# Binder to KhpA: changes at the helical face

KhpA is a small bacterial RNA-binding protein of the KH-domain family, and the copy used here comes from Bacillota. The binder is an 81-residue minibinder. Its third and fourth helices, with the loop between them, lie across a mostly helical face of the target. Nothing here was tested at the bench: the structures are computed models, every effect on binding is a prediction, and whether any of these proteins really binds is unknown.

Each mutant was built on the working design, meaning the best version so far, and replaced it only if it was predicted to bind better.

Target sequence: MQVELLKVIVRAIVSNPEAVKVTEERRQAQTILVLEVAPEDVGRVIGRQGRIIKAIRKVLRTAGGPRARYVTIDVVSR

Starting binder sequence: MSRAVRRGLRLMKRSDSPEIRRAASELERELERGDVDEAVEELLEELLAEDEDADDAEAAAIGFIAYVFLEYLRRRRRRRR

The predicted pose of the binder on its target:
Amino acid sequence: MQVELLKVIVRAIVSNPEAVKVTEERRQAQTILVLEVAPEDVGRVIGRQGRIIKAIRKVLRTAGGPRARYVTIDVVSR
Amino acid sequence: MSRAVRRGLRLMKRSDSPEIRRAASELERELERGDVDEAVEELLEELLAEDEDADDAEAAAIGFIAYVFLEYLRRRRRRRR
């Protein structure tokens, strides 16, 4: 659910949607979503002062509901 | 509908992306019909109001992100029927 939603959102806002990959890594109380984008899209996904990635995180939190795990989004390129 | 949300919709309607422009029309319609969960409306308003410093492209992208979430929730509700 959160992986698919993150992928859909990010593919909609980047220049190179074909490079977008999302994988999920789980730890005890924590979920890490590893978001891979093309290097030229990193700034677009993060936004100035983190505005874009912060908005994405809030959406993922809301989508997960009251039981949502801690979600970390690691943005990587290549 | 708040001033921030109206501004966000306006910026989406001016986007170079036909998909974002179409999303703006749908999002506006959903809000006017009151077909949006209150918690989601609060999130939408928070996202669009927070960033008066955001440039036009960022504001449009934030509005589009909210729309994508709304579409996702709509699809889930349709499955319950």

The target's site has two characters. One part is greasy, formed by Leu5, Val8, Ile9, Ala12, Ile13, Ile52, Ala55, Ile56 and Val59. The other is basic, with Arg44, Arg48, Arg51 and Lys58. In the starting model, the binder's helix 4 set Ile62, Phe64, Ile65, Val68, Phe69 and Tyr72 against the greasy part. Leu43 and Leu47 on helix 3 added to this, while acidic residues on helix 3, the loop and the start of helix 4 faced the basic part.

## D51Q, E58D and Y72L

Binder Asp51, in the loop, formed a salt bridge with target Arg51. Glu58, on helix 4, lay against target Arg48 and its side chain hydrogen-bonded to that residue's backbone. Tyr72, further along the helix, touched target Met1 and Leu5.

D51Q, E58D and Y72L on the binder: predicted binding down vs the working design. Gln51 still touched Arg51 but without the salt bridge. Asp58 kept its backbone hydrogen bond and gained a salt bridge with target Arg44. Leu72 reached Leu5 and Ala63 but not Met1. One plausible cost was the loss of Tyr72's large aromatic ring, though the three changes were not separated.

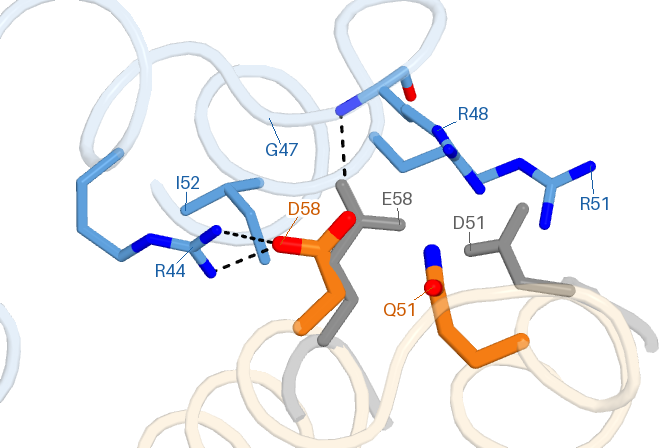
Close-up of E58D and D51Q, with old side chains in gray, new ones in orange and target residues Arg44, Gly47, Arg48, Arg51 and Ile52 in blue. In every panel, a dashed line is a polar contact in that particular model; the description keeps to bonds found in a majority of the models.

## L43A, A54D and A61K

Leu43, on helix 3, covered target Lys58, Val59 and Thr62. Ala54, in the loop, lay on target Arg51, and Ala61, on helix 4, only grazed target Ile52.

If this mutant is tested, it should come out behind the working design, according to the prediction. Ala43 had no lasting contact with the target. Asp54 gained a salt bridge with Arg51, while Lys61 touched target Ile13 but brought its positive charge close to Arg44. Ala is probably too small to replace Leu at 43, although the other changes may have contributed.

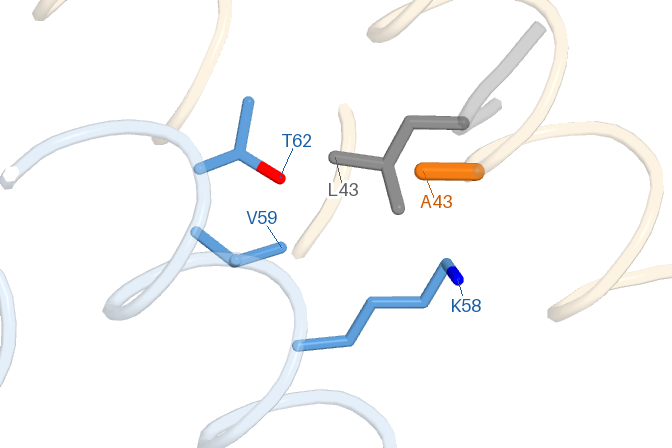
Close-up of L43A beside target residues Lys58, Val59 and Thr62.

## L43W, E58R and F64I

Leu43 and Glu58 had the contacts already described. Phe64, on helix 4, sat against target Ala12 and Ile13.

Status of L43W, E58R and F64I: predicted affinity strongly diminished versus the working design. The model gave no trustworthy placement for this mutant, so its new contacts cannot be read. Arg58 would have put a positive charge near target Arg48, a likely source of repulsion, but the share of each change is unknown.

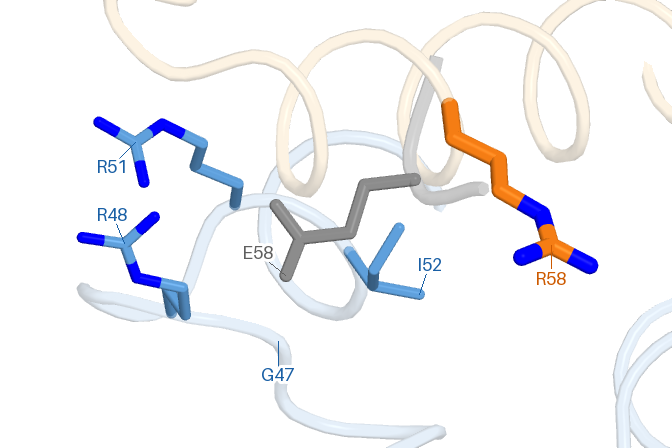
Close-up of E58R, laid onto the earlier design's pose, near target residues Gly47, Arg48, Arg51 and Ile52.

## A39R

Ala39, on helix 3, had no lasting contact with the target.

A39R on the binder: predicted binding flat vs the working design, which stayed as it was. Arg39 just brushed target Thr62, and binder Arg76 lost its touch on target Met1. The new contact was probably too slight to matter.

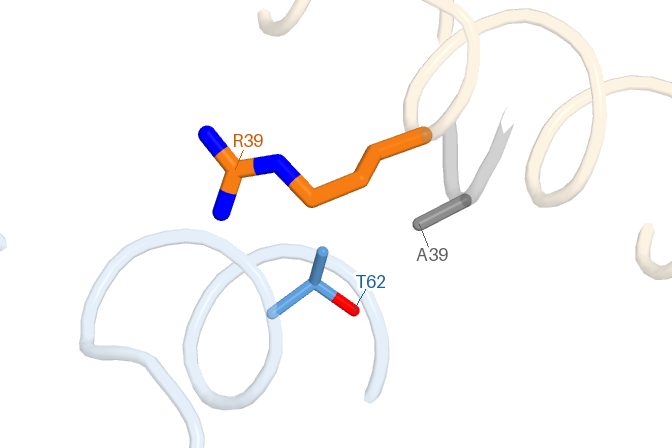
Close-up of A39R and target residue Thr62.

## E46D, E50V and D51L

Glu46, on helix 3, and Glu50, in the loop, both formed salt bridges with target Lys58. Asp51 formed its salt bridge with target Arg51.

If this mutant is tested, it should come out far behind the working design, by prediction. The modelled complex was too uncertain to yield contacts. Leu51 would have offered a nonpolar side chain to a charged arginine, which may have hurt, but the trio alone cannot show which change did the damage.

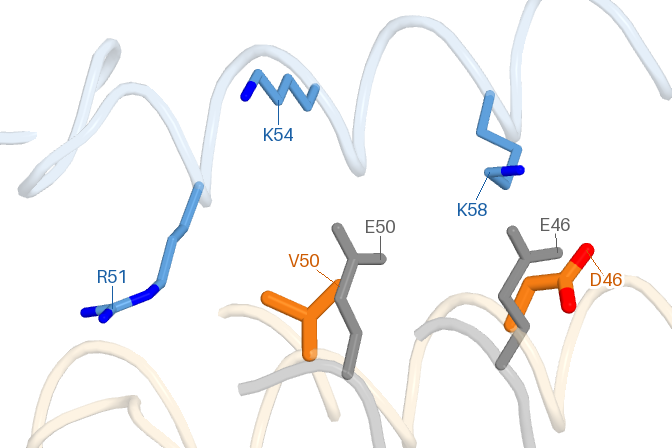
Close-up of E46D and E50V near target residues Arg51, Lys54 and Lys58.

## F69H

Phe69, on helix 4, covered target Leu5, Val59, Thr62 and Ala63.

Status of F69H: predicted affinity diminished versus the working design. His69 kept Val59 and Thr62 but lost Leu5 and Ala63. Nearby, binder Ile65 gained contact with target Ala55 and Val59, and the Tyr72 side chain hydrogen-bonded to the backbone of target Ala63. These gains did not make up the difference. Histidine is smaller and more polar than phenylalanine, so it probably suited this greasy spot less well.

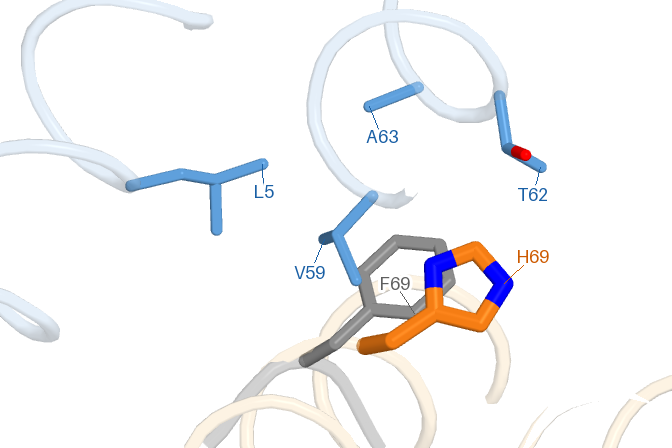
Close-up of F69H among target residues Leu5, Val59, Thr62 and Ala63.

## L43M, D51N and V68K

Leu43 covered Lys58, Val59 and Thr62, and Asp51 paired with Arg51. Val68, on helix 4, touched target Val8 and Ile9.

L43M, D51N and V68K on the binder: predicted binding flat vs the working design, so none was kept. Met43 held Val59 and Thr62 but lost Lys58. Asn51 replaced the salt bridge with a hydrogen bond to Arg51. Lys68 still lay against Val8 and Ile9, perhaps because lysine has a long hydrocarbon stretch before its charge.

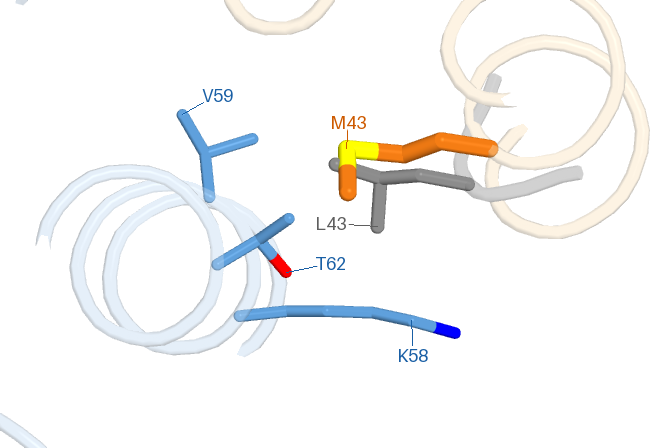
Close-up of L43M with target residues Lys58, Val59 and Thr62.

## E58W

Glu58 lay on target Arg48, with its side chain hydrogen-bonded to the Arg48 backbone. Here it was changed alone.

If E58W is tested, it should come out far behind the working design, the prediction says. No reliable pose emerged, so there were no new contacts to compare. Tryptophan is bulky and carries no negative charge, which probably made it a poor match for this arginine-rich corner.

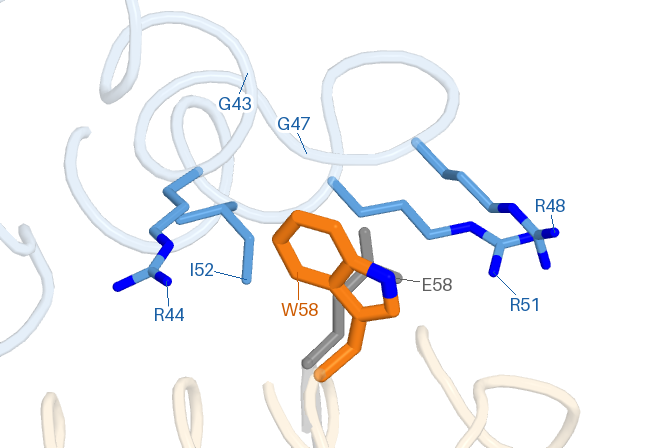
Close-up of E58W near target residues Gly43, Arg44, Gly47, Arg48, Arg51 and Ile52.

## E46D

Glu46 touched target Lys58 and formed a salt bridge with it. This mutant changed it alone.

Status of E46D: predicted affinity retained from the working design, with no gain to carry forward. Asp46 only skimmed Lys58, as might be expected of a shorter side chain. This contact therefore seems to carry little weight. The large loss seen when E46D was combined with E50V and D51L must have needed at least one of those partners.

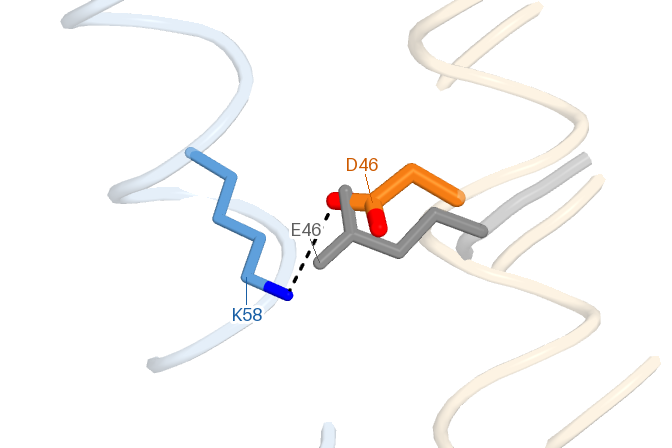
Close-up of E46D and target residue Lys58.

## I62T, F64G and I65V

All three residues sit on helix 4. Ile62 touched target Ala55, Phe64 lay on Ala12 and Ile13, and Ile65 lay on Ile9.

I62T, F64G and I65V on the binder: predicted binding far down vs the working design. The model could not place the complex with any certainty. Every change removed nonpolar bulk, most severely at 64, where glycine has no side chain at all. That is a likely reason, though the blame cannot be divided among the three.

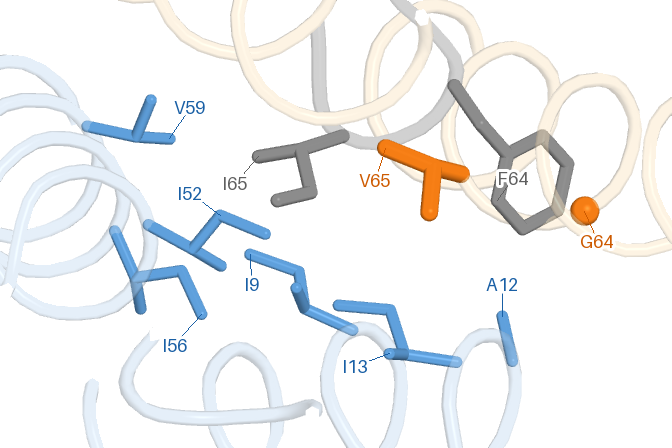
Close-up of I65V and F64G near target residues Ile9, Ala12, Ile13, Ile52, Ile56 and Val59.

## A61L

Ala61, on helix 4, barely reached target Ile52.

If A61L is tested, it should come out ahead of the working design, as predicted. Leu61 lay against both Ile13 and Ile52. Glu46 lost its close packing with Lys58 but kept the salt bridge. The larger nonpolar side chain probably covered greasy surface that alanine had left open. A61L became part of the working design.

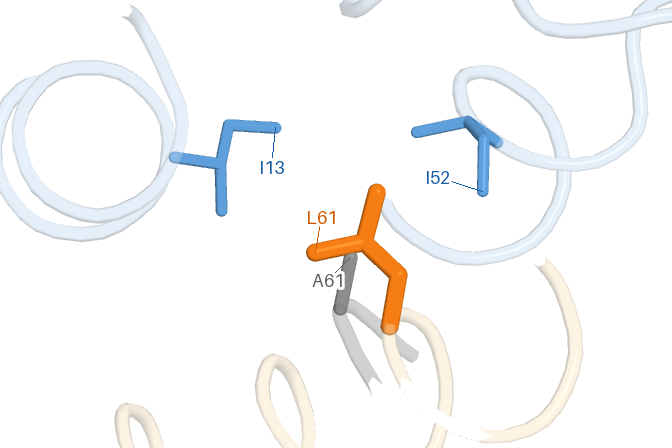
Close-up of A61L with target residues Ile13 and Ile52.

## L43Y

Leu43 still covered target Lys58, Val59 and Thr62.

Status of L43Y: predicted affinity diminished versus the working design. Tyr43 touched Ala55, Lys58 and Val59 but lost Thr62, and binder Ile65 lost target Ile13. Tyrosine is larger than leucine and has a polar hydroxyl, so it may have fitted less comfortably here.

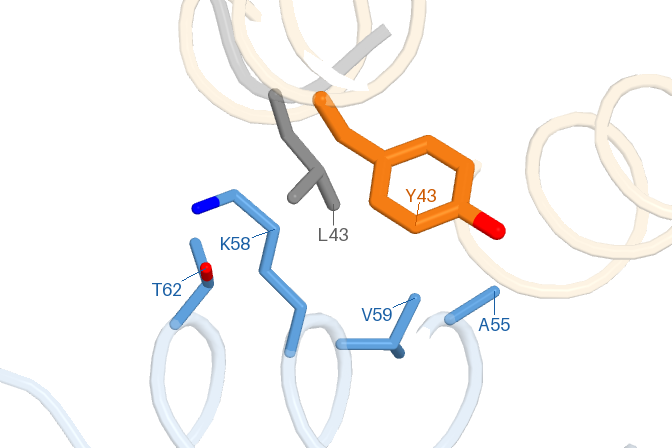
Close-up of L43Y among target residues Ala55, Lys58, Val59 and Thr62.

## L43F, V68F and R76W

Leu43 was unchanged in its contacts. Val68 now touched target Val8, Ile9 and Ala12, while Arg76, late in helix 4, just grazed Met1.

L43F, V68F and R76W on the binder: predicted binding far down vs the working design. Phe43 kept all three of its target neighbors, Phe68 lost only Ile9, and Trp76 settled on Met1. Elsewhere, Glu46 lost its salt bridge with Lys58, Ile65 lost Ile13 and Phe69 lost Leu5. Added bulk may have disturbed the fit, but the contacts do not account for so large a drop.

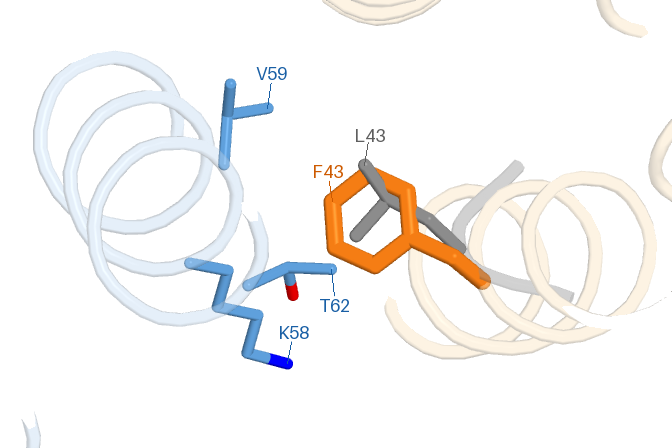
Close-up of L43F with target residues Lys58, Val59 and Thr62.

## L43M, E46K and I62M

Leu43 kept its usual neighbors, Glu46 had a salt bridge with target Lys58, and Ile62 touched Ile52 and Ala55.

If this mutant is tested, it should come out behind the working design, on the model's prediction. Met43 again held Val59 and Thr62 without Lys58. Lys46 made no lasting contact, and Met62 turned to target Arg51 instead of Ile52 and Ala55. Ile65 also lost Ile13. Repulsion between Lys46 and Lys58 is a reasonable suspicion, but the other two changes cannot be excluded.

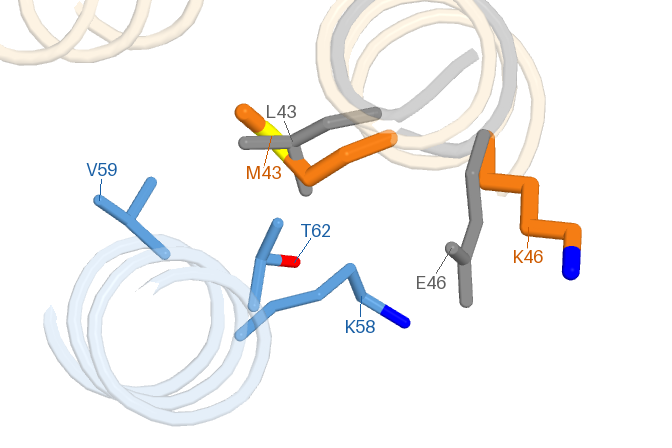
Close-up of L43M and E46K near target residues Lys58, Val59 and Thr62.

## E50D, E58D and F69Y

Glu50 formed a salt bridge with target Lys58. Glu58 touched Arg48 and Ile52, paired with Arg51, and its side chain hydrogen-bonded to the Arg48 backbone. Phe69 covered Leu5, Val59, Thr62 and Ala63.

Status of E50D, E58D and F69Y: predicted affinity retained from the working design, which did not change. Asp50 kept its salt bridge. Asp58 was left with only Ile52, and Tyr69 lost only Thr62. Tyrosine's aromatic ring probably helped it hold most of the contacts of phenylalanine.

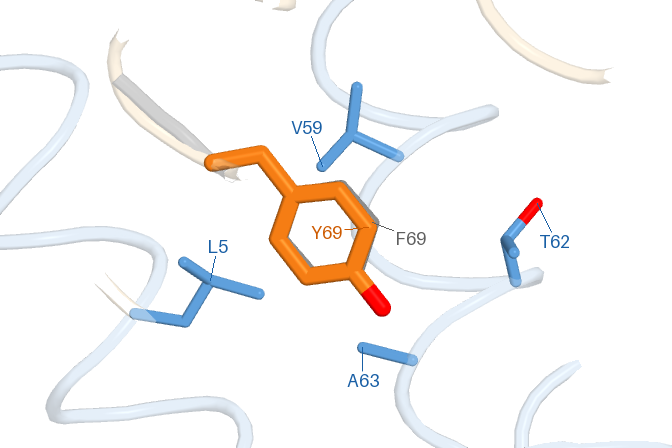
Close-up of F69Y among target residues Leu5, Val59, Thr62 and Ala63.

## E50R, A59L and Y72F

Glu50 formed its salt bridge with Lys58, and Ala59, on helix 4, made no lasting contact. Tyr72 touched target Glu4 and Leu5.

E50R, A59L and Y72F on the binder: predicted binding up vs the working design. Neither Arg50 nor Leu59 had a steady contact with the target. Phe72 touched Met1, Glu4, Leu5 and Val8, and Glu46 regained its packing on Lys58. Phenylalanine lacks tyrosine's polar hydroxyl, which may suit these mostly nonpolar neighbors, but the gain cannot be assigned to one change. All three joined A61L in the working design.

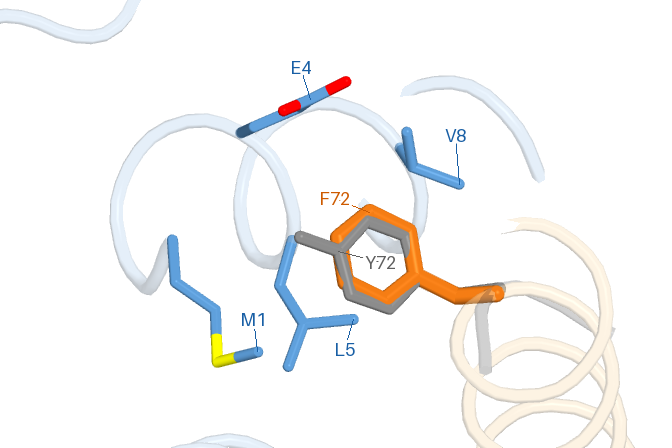
Close-up of Y72F with target residues Met1, Glu4, Leu5 and Val8.

## D55S, E58L and L61Y

Asp55, in the loop, formed a salt bridge with target Arg48. Glu58 paired with Arg48 and Arg51 and kept its side-chain hydrogen bond to the Arg48 backbone. Leu61 touched Ile13, Arg44 and Ile52.

If this mutant is tested, it should come out far behind the working design, the computation predicts. Its pose was too doubtful for contacts to be listed. Two negative charges facing Arg48 had gone, which is a likely part of the loss, alongside an unknown effect from L61Y.

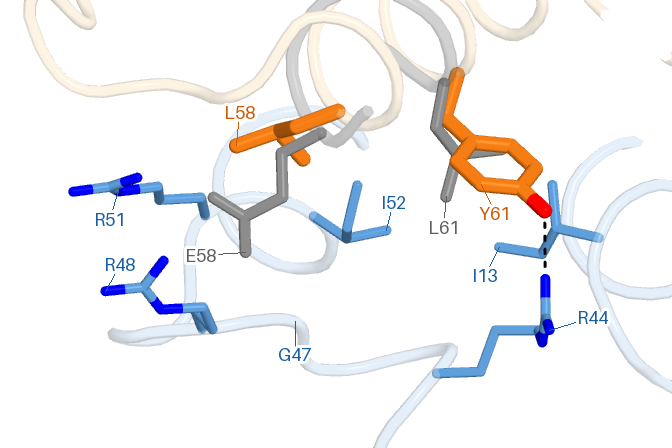
Close-up of E58L and L61Y near target residues Ile13, Arg44, Gly47, Arg48, Arg51 and Ile52.

## D51S, D55E and I65V

Asp51 and Asp55 formed salt bridges with target Arg51 and Arg48. Ile65 lay among Ile9, Ile13 and Ile56.

Status of D51S, D55E and I65V: predicted affinity strongly diminished versus the working design. Again the model offered no dependable arrangement. Valine is smaller than isoleucine and may have filled the greasy site less fully, but the loop changes could equally be involved.

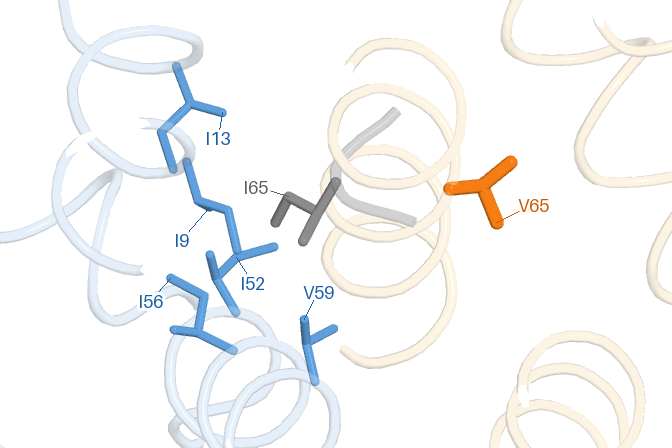
Close-up of I65V, laid onto the earlier design's pose, near target residues Ile9, Ile13, Ile52, Ile56 and Val59.

## L47F, D53A and I65L

Leu47, on helix 3, touched target Ala55 and Lys58. Asp53, in the loop, grazed Arg48 and Arg51, and Ile65 lay among Ile9, Ile13 and Ile56.

L47F, D53A and I65L on the binder: predicted binding far down vs the working design. Phe47 kept its contacts and added Val59. Ala53 grazed only Arg51, and Leu65 exchanged Ile13 for Ala55. Leucine's different shape may have fitted less well at 65, but these small shifts do not explain the size of the drop.

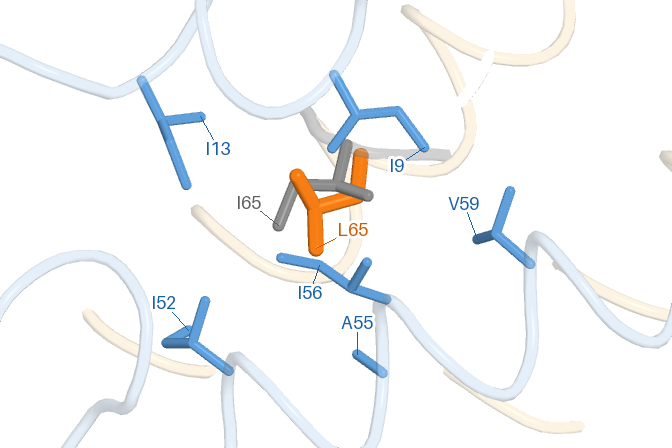
Close-up of I65L among target residues Ile9, Ile13, Ile52, Ala55, Ile56 and Val59.

## The final design

The best design carried E50R, A59L, A61L and Y72F. It was predicted to bind far better than the starting design, and its modelled interface was confident.

Final binder sequence: MSRAVRRGLRLMKRSDSPEIRRAASELERELERGDVDEAVEELLEELLARDEDADDAELALIGFIAYVFLEFLRRRRRRRR

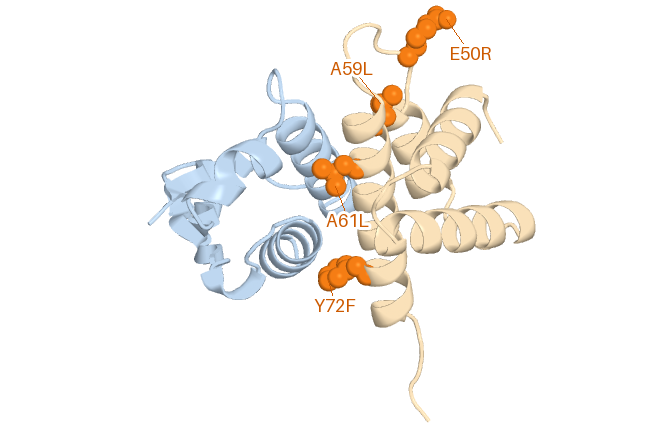
The whole final complex, with the target in pale blue, the binder in pale orange and the side chains that differ from the start as orange spheres.

## What this target wants from a binder

The predictions favor a nonpolar helix 4 against the target's greasy face. Position 61 wants a leucine-sized nonpolar residue, the clearest single gain. Position 69 wants an aromatic ring: histidine alone was predicted to weaken binding, while tyrosine was tolerated in company. Phenylalanine at 72 is favored, though it arrived with two other changes. Ile62, Phe64 and Ile65 are best left alone, since every mutant altering them was predicted to be worse, always in combination. Position 68 was more forgiving, as lysine was tolerated in one trio.

On helix 3, leucine suits position 43. Tyrosine alone was predicted to be worse, alanine and the larger aromatics appeared only in losing groups, and methionine gave mixed results. Leu47 is also worth keeping, on thinner evidence.

Opposite Arg48 and Arg51, the predictions favor acidic side chains. Position 58 is the most telling: tryptophan alone brought a large predicted loss, whereas aspartate was tolerated in one group. Asp55 and Asp51 look useful too, though asparagine at 51 was tolerated in one trio. Position 46 is less demanding, since aspartate did as well as glutamate, but lysine there is a risk beside Lys58. Position 50 need not be acidic, as arginine was part of an improved trio.

What to avoid is bulk or positive charge at 58, lost nonpolar volume along the middle of helix 4, and the assumption that preserved contacts guarantee preserved binding. Two mutants kept most of theirs and were still predicted to be far worse.